# Side-chain swaps in a minibinder against elapid POP5

The target was POP5, a protein subunit of ribonucleases P and MRP, from snakes of the family Elapidae. Its site combined helical, strand and loop residues, and the binder was a helical miniprotein of 63 residues. All structures and binding effects described here were inferred by computation, not observed.

Target sequence: MVRFRNRYFLCEIISEDPRCRQFIEERIVHSAVKNAVARIHGDFGAACCSNAFSVKYLNAYTRVVLFCCRKDFYRLLWSSLPFITQLENRSQHCSCSFNTLHVGGKLSLTRVCILIGHRERVTRKRTKQISLWESDIIEQEEKNSKGHK

Starting binder: SSDDDSDDDIVILVQIIVYIYVKFRDNPEALKEVMEIAQDADKNGMSAKKTIKLFDKVIKKYN

Structure prediction before any mutation:
């Protein structure tokens, strides 16, 4: 039995589209990477993808993704990630990019904590702004329904 | 070597770190303890299983 050493990719998905969270799921992300590898590296890349990498973790809230791939595939994966420009679900698209934060056979937990802390602060700020906007709409609706005279 | 960690243990570490930073986002003492554990784990080559146990203790302490 031959064991291949794995490489881990810690990535963040960057998008200005607030709907992007709805596109961050394993199937959609896996397809985006697979399609990018095929587009950049042709039939060789497509053939390598079928059992060369997996999405081990993703969180739509923090937009953090962890890939695990075979050592002999990781250069193909790494070189393809910058070319992902959207996530696609059915006929809808969300513009995005993948920022690769760490690649290796080992993860620095310090860097994982720093990255996730930064993503949590950014995500919370965006969510709070959306909530405040929704509150303004509700307040305006209440004023209208009370029939100001 | 201290590199006997499984893929599953590595995934659990990332999952626990995300959980802590979301749940305790307004608790700087909890986040400081988690960062100190992470720094110690990196510096001393701590196993994933030991690190998971230490993170779990932080969760229980501040929950």
């Amino acid at each position: 039995m031959v064991r291949f050493r794995n490489r881990y990719f810690l990535c963040e998905i960057i998008s200005e589209d607030p709907r992007c969270r709805q596109f961050i799921e394993e199937r959609i992300v896996h397809s985006a990477v697979k399609n990018a590898v095929a587009r950049i590296h042709g039939d060789f890349g497509a053939a390598c993808c079928s059992n060369a990498f997996s999405v081990k973790y993703l969180n739509a809230y923090t937009r953090v993704v962890l890939f695990c791939c075979r050592k002999d595939f990781y250069r193909l994966l790494w070189s393809s990630l910058p070319f992902i420009t959207q996530l696609e679900n059915r006929s809808q698209h969300c513009s995005c990019s993948f920022n690769t934060l760490h690649v290796g056979g080992k993860l620095s937990l310090t860097r994982v904590c720093i990255l996730i802390g930064h993503r949590e602060r950014v995500t919370r700020k965006r969510t709070k702004q959306i909530s405040l906007w929704e509150s303004d709409i509700i307040e305006q609706e209440e004023k209208n329904s009370k029939g100001h005279k | 070597s201290s590199d006997d960690d499984s893929d599953d243990d590595i995934v659990i570490l990332v999952q626990i770190i995300v959980y802590i930073y979301v749940k305790f986002r307004d608790n700087p003492e909890a986040l400081k303890e988690v960062m100190e554990i992470a720094q110690d784990a990196d510096k001393n080559g701590m196993s994933a299983k030991k690190t998971i146990k230490l993170f779990d203790k932080v969760i229980k302490k501040y929950n």

Each candidate was made from, and compared with, the best design so far, termed the current lead. Swaps always refer to binder residues.

## Y21→F

Y21, in helix 1, lay against target C113, I116 and G117. With phenylalanine, the predicted interface was about equal to that of the starting design, which was retained. F21 kept all three contacts, suggesting that the ring mattered more than the hydroxyl.

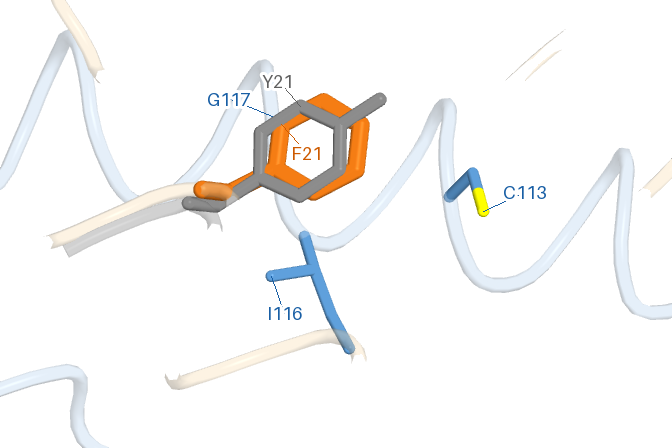
Y21→F beside target C113, I116 and G117, with the old side chain gray, the new one orange and target residues blue. In every panel, a dashed line is a polar contact in that particular model; the description keeps to bonds found in a majority of the models.

## V18→W and R25→D

V18, in helix 1, contacted target Y57 and I116, while loop residue R25 met target E120 and the like-charged R124. The predicted effect of the pair was much weaker binding, and it was discarded. No reliable pose emerged. Tryptophan may have been too bulky, or aspartate repelled by target E120.

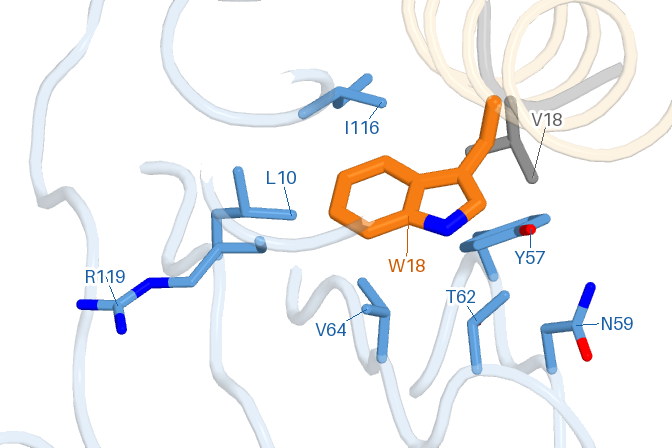
V18→W near target Y57, N59 and I116.

## Q15→K

Q15, in helix 1, rested on target Y57. According to the prediction, lysine made the binder better at holding the target, and this candidate became the current lead. K15 kept Y57 and also reached target E141 and N144. A long, positively charged side chain plausibly suited this polar, acidic edge.

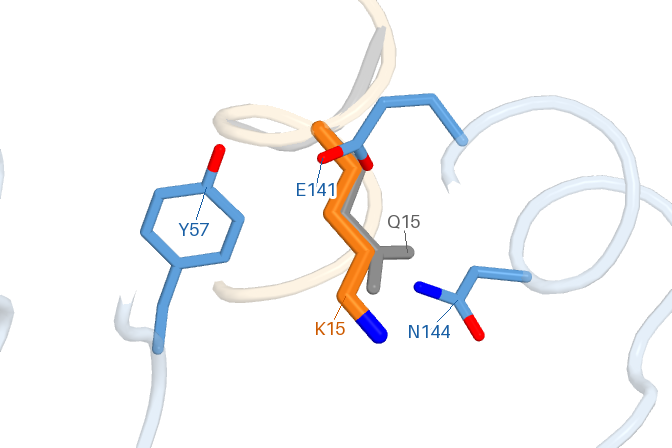
Q15→K with target Y57, E141 and N144, the old binder superimposed on the new pose.

## K15→W and V18→L

K15 touched target Y57, E141 and N144, and V18 now contacted target I116 and I137. The predicted interface was far worse than that of the current lead, so neither swap was kept. The binder could not be placed with confidence. Lost charge or added bulk could each have been responsible.

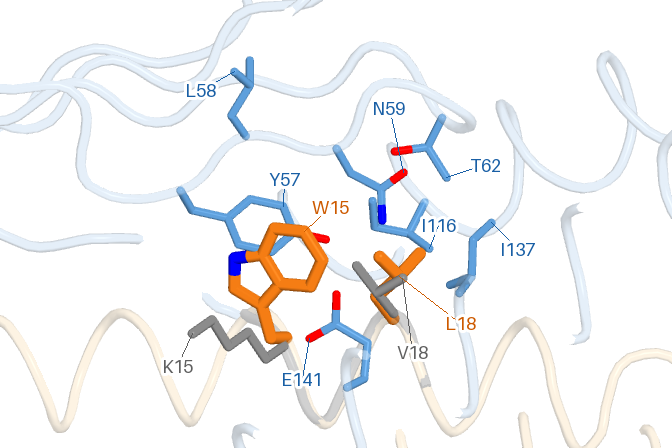
K15→W and V18→L near target Y57, I116, I137 and E141, superimposed on the earlier design's pose.

## K15→L and I16→W

These swaps replaced K15, with the same three partners, and its helix 1 neighbor I16, which had no stable target contact. Binding was expected to become much weaker, and the candidate was dropped. The pose was again uncertain. Leucine may have suited the polar edge poorly, but its effect could not be separated from that of tryptophan.

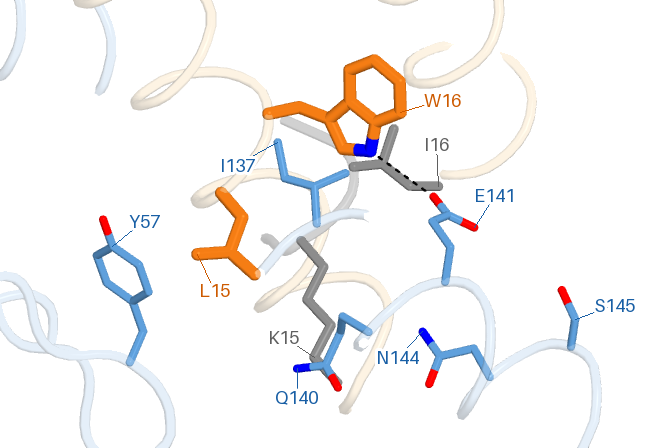
K15→L and I16→W near target Y57, E141, N144 and S145.

## Q39→Y

Q39, in helix 2, only grazed target T110. Tyrosine was predicted to make the binder worse at holding the target and was not adopted. Y39 made the same marginal contact, leaving the decline unexplained.

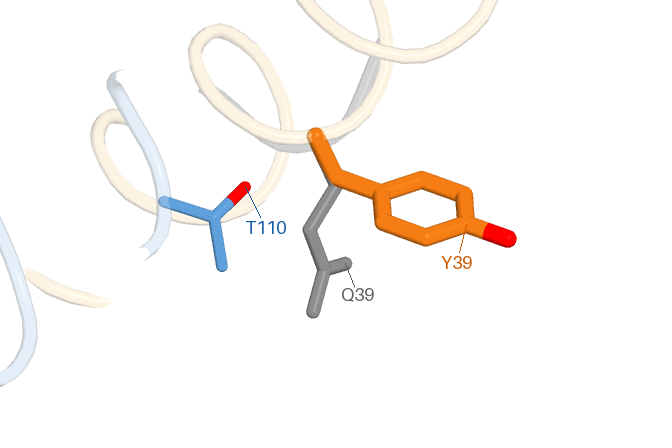
Q39→Y beside target T110.

## T51→L

T51, in helix 3, lightly touched target L109. With leucine, the modelled interface was far poorer than that of the current lead, which stood. L51 packed against L109, but binder L13 lost its contact with that residue. The larger side chain may have disrupted existing packing.

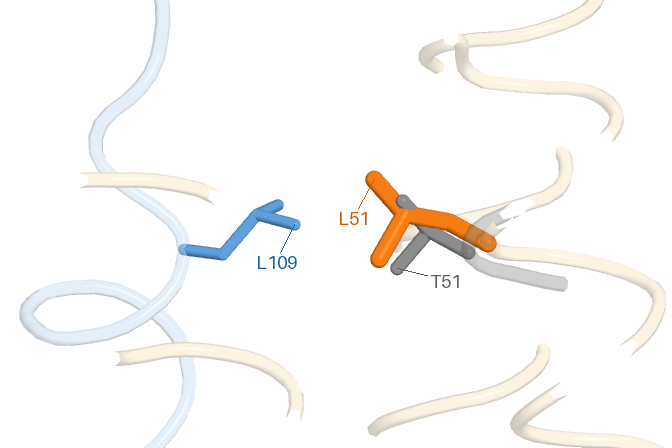
T51→L beside target L109.

## V18→T

V18 sat against target I116 and I137. The predicted effect of threonine was stronger binding, and the candidate became the current lead. T18 kept I116 and formed a hydrogen bond to target Y57, while binder V14 gained a contact with target V112. Threonine probably helped by supplying a hydroxyl within a valine-like shape.

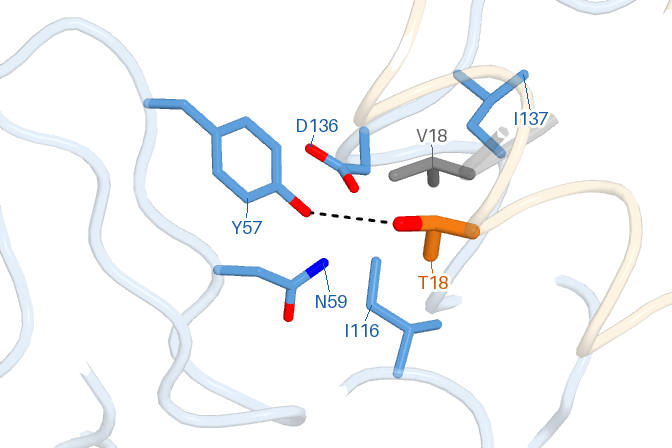
V18→T near target Y57, I116 and I137.

## L13→I and Y21→W

In helix 1, L13 contacted target L109, and Y21 covered target C113, I116 and G117. The prediction gave the double swap a poorer hold on the target, and it was set aside. I13 retained L109, but W21 lost I116 and binder V14 lost target V112. Either altered shape could have loosened the helix's fit.

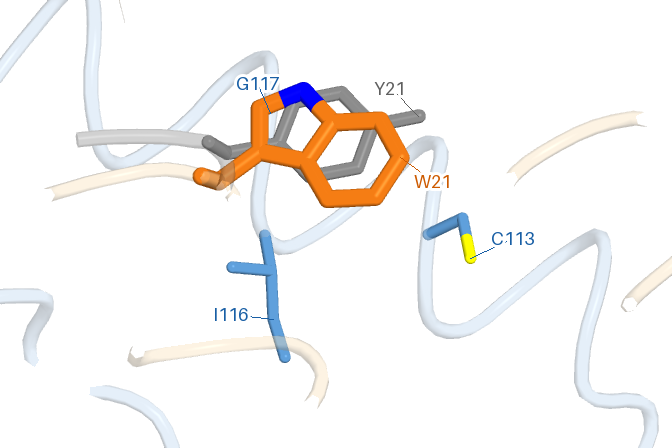
Y21→W beside target C113, I116 and G117.

## D3→H, I10→Q, V22→I and T51→A

Loop residue D3 had no stable target contact. In helix 1, I10 met target Y8 and L107, and V22 grazed target E120. T51 was at the margin of target L109. The predicted interface was better than that of the current lead, and all four swaps were carried forward.

Q10 kept both partners, added target K106 and hydrogen-bonded to the L107 backbone. I22 reached target W133, while H3 and A51 made little or no contact. Binder M46 gained a backbone hydrogen bond to target K106 and binder F55 met target L109, although binder D7 lost its salt bridge to target K56. Better anchoring to the target loop may have helped, but no swap was isolated.

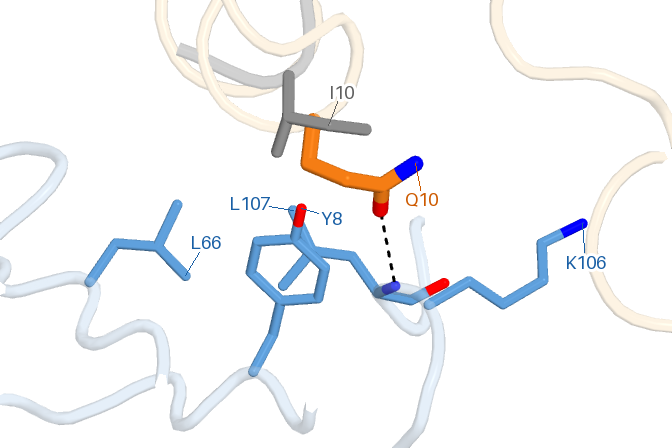
I10→Q near target Y8, K106 and L107.

## A38→G

A38, in helix 2, packed against target L109. Binding with glycine was expected to be about as strong as before, so alanine stayed. G38 formed a backbone hydrogen bond to target T110, and binder M35 and Q39 gained contacts. These gains perhaps offset the packing on L109 lost by positions 38 and 42.

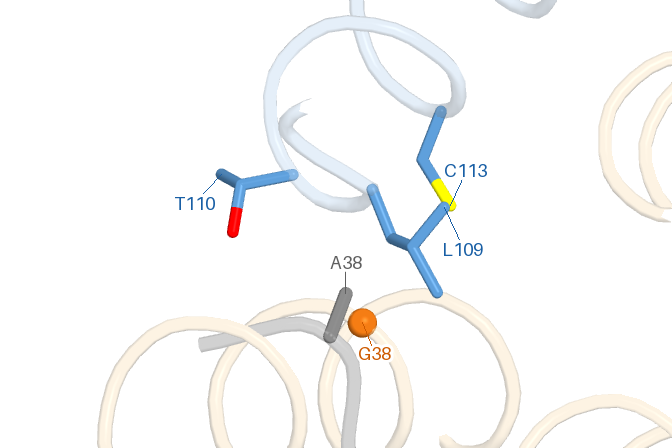
A38→G near target L109, T110 and C113.

## S1→H, V11→W, G45→D and D56→L

V11, in helix 1, contacted target K56, and loop residue G45 brushed target K106. S1, at the N-terminus, and D56, in helix 3, had no lasting contacts. According to the prediction, this candidate held the target far less well, and it was discarded.

W11 added target Y57, D45 formed a salt bridge with target K106, and L56 reached target Q140, E141 and N144. H1 remained unengaged, and binder R25 lost target E120. The mostly added contacts did not explain so large a decline.

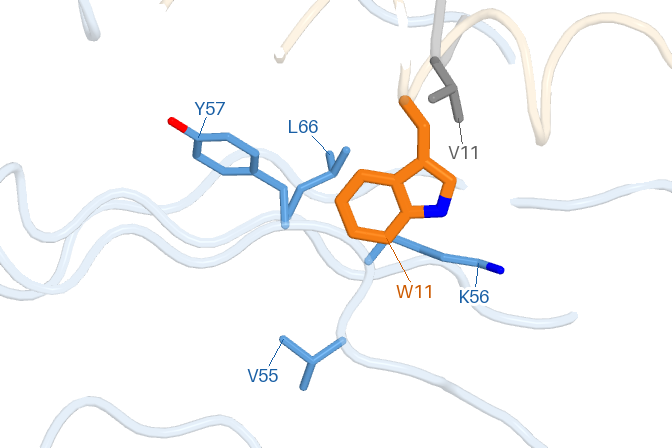
V11→W near target K56, Y57 and L66.

## K15→M

K15 now lay against target Y57 and Q140. With methionine, the computed interface was worse than that of the current lead, and lysine was retained. M15 touched only Y57, and binder V14 lost target V112. Length without a charged tip appeared insufficient here.

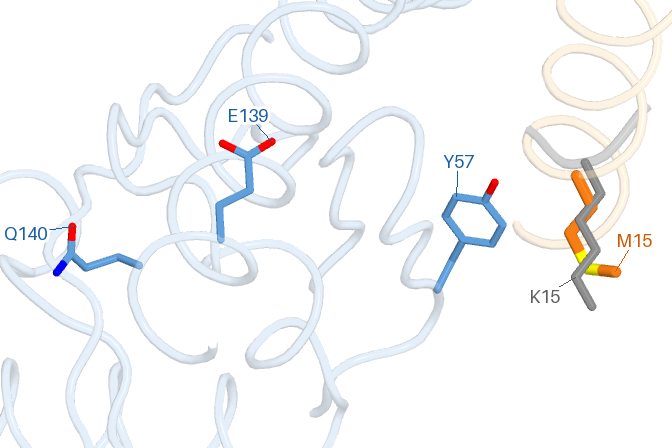
K15→M near target Y57, E139 and Q140.

## I22→L and L31→K

I22 contacted target W133, whereas L31, in helix 2, had no consistent partner. The predicted effect was stronger binding, and this candidate became the current lead. L22 packed against target Y61, E120 and I138, while K31 stayed clear of the target. Binder T18 and Y19 gained target E141, and K15 regained target N144. Leucine may have seated helix 1 better, although a contribution from K31 could not be excluded.

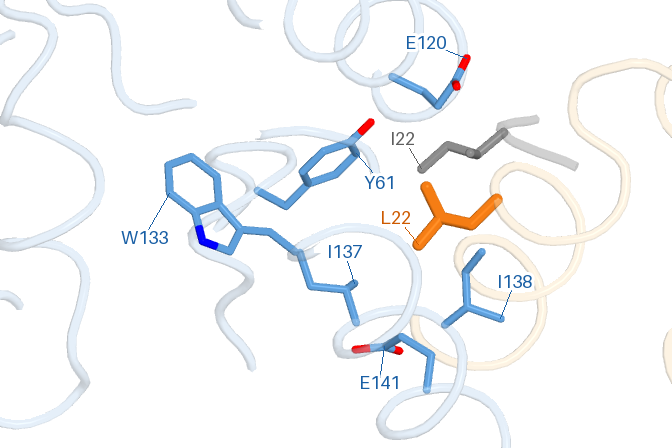
I22→L near target Y61, E120, W133 and I138.

## D8→E, V11→I, R25→K and D42→E

D8, in helix 1, had no stable contact, and V11 met target K56. R25 touched target E120 and R124 and formed a salt bridge with target E134. D42, in helix 2, hydrogen-bonded to target S108 and T110 and to the backbone of L109 and T110. Together, the swaps were predicted to weaken the binder's hold, and none was kept.

E8 and I11 behaved like their predecessors. K25 kept the salt bridge but lost E120, and E42 lost the T110 backbone bond and packing on L109. These conservative swaps may have disturbed precise polar geometry, though none could be blamed alone.

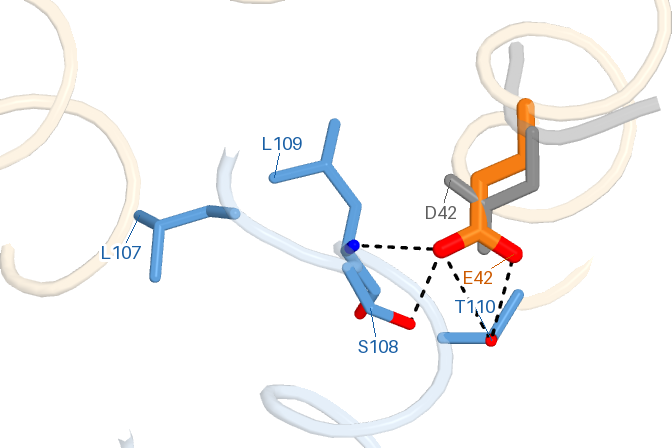
D42→E beside target S108, L109 and T110.

## K15→M with L22 and K31 present

In this background, K15 contacted target Y57 and N144. The predicted interface with methionine was poorer than that of the current lead, so lysine remained. M15 again touched only Y57, and a restored salt bridge from binder D7 to target K56 apparently did not compensate.

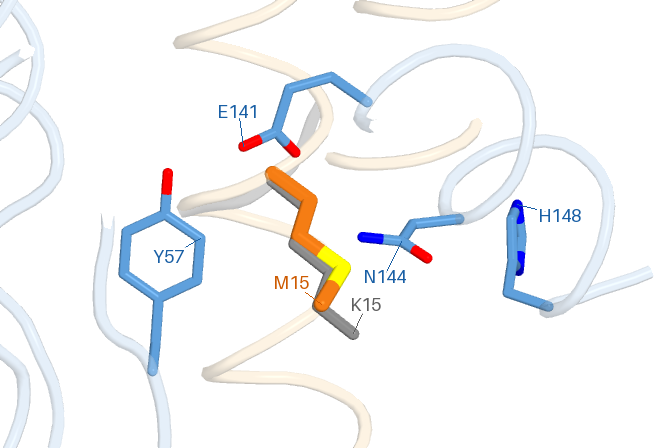
K15→M near target Y57, E141, N144 and H148.

## I17→F

I17, in helix 1, packed against target L109, V112 and C113. Phenylalanine was expected to weaken binding greatly and was not adopted. F17 added target I116, but binder Q10, T18 and L22 lost packing on target L107, E141 and E120, respectively. The ring probably wedged the helix out of position.

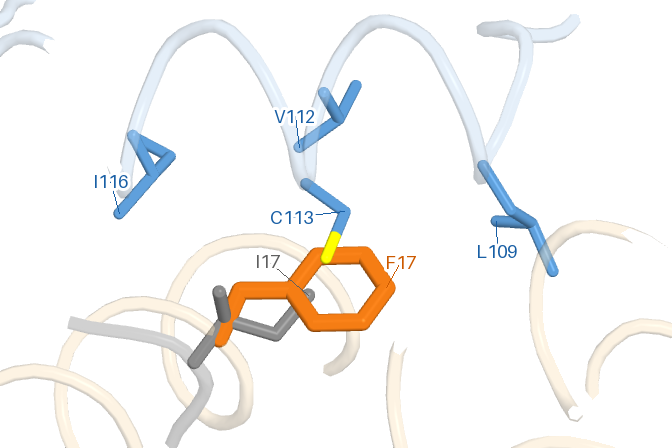
I17→F beside target L109, V112, C113 and I116.

## The final design

The best design overall carried D3→H, I10→Q, Q15→K, V18→T, V22→L, L31→K and T51→A. Its interface was modelled with confidence and predicted to be far better than that of the starting binder.

Final binder: SSHDDSDDDQVILVKIITYIYLKFRDNPEAKKEVMEIAQDADKNGMSAKKAIKLFDKVIKKYN

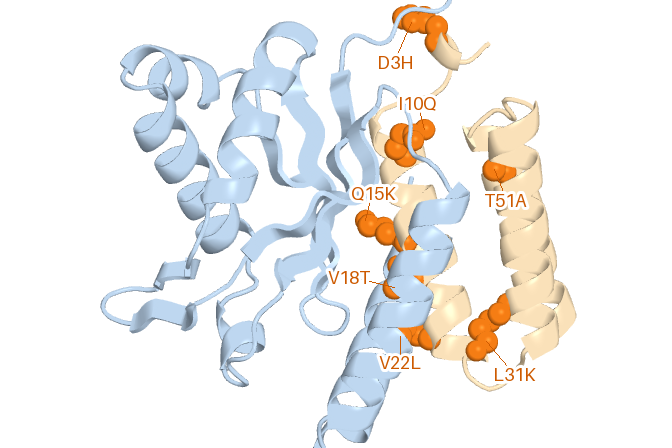
The final complex, with the target pale blue, the binder pale orange and side chains differing from the start as orange spheres.

## What the predictions favored

Helix 1 carried most of the interface. The predictions favored medium-sized aliphatic residues at binder positions 13, 14 and 17 against target L109, V112 and C113, and tyrosine or phenylalanine at 21 over target C113, I116 and G117. Leucine at 22, adopted with another swap, fitted against target Y61 and I138.

Around this core, they favored lysine at 15 toward the target's polar edge and threonine at 18 for a hydrogen bond to target Y57. With less direct evidence, they supported glutamine at 10 for the target L107 backbone, aspartate at 42 for target S108 to T110, arginine at 25 for target E134, and small residues at 38 and 51.

The clearest swaps to avoid were phenylalanine at 17, leucine at 51, methionine at 15 and tyrosine at 39. Every candidate that introduced tryptophan also fared worse, although each carried other swaps. Extra bulk often added local contacts while lowering predicted binding.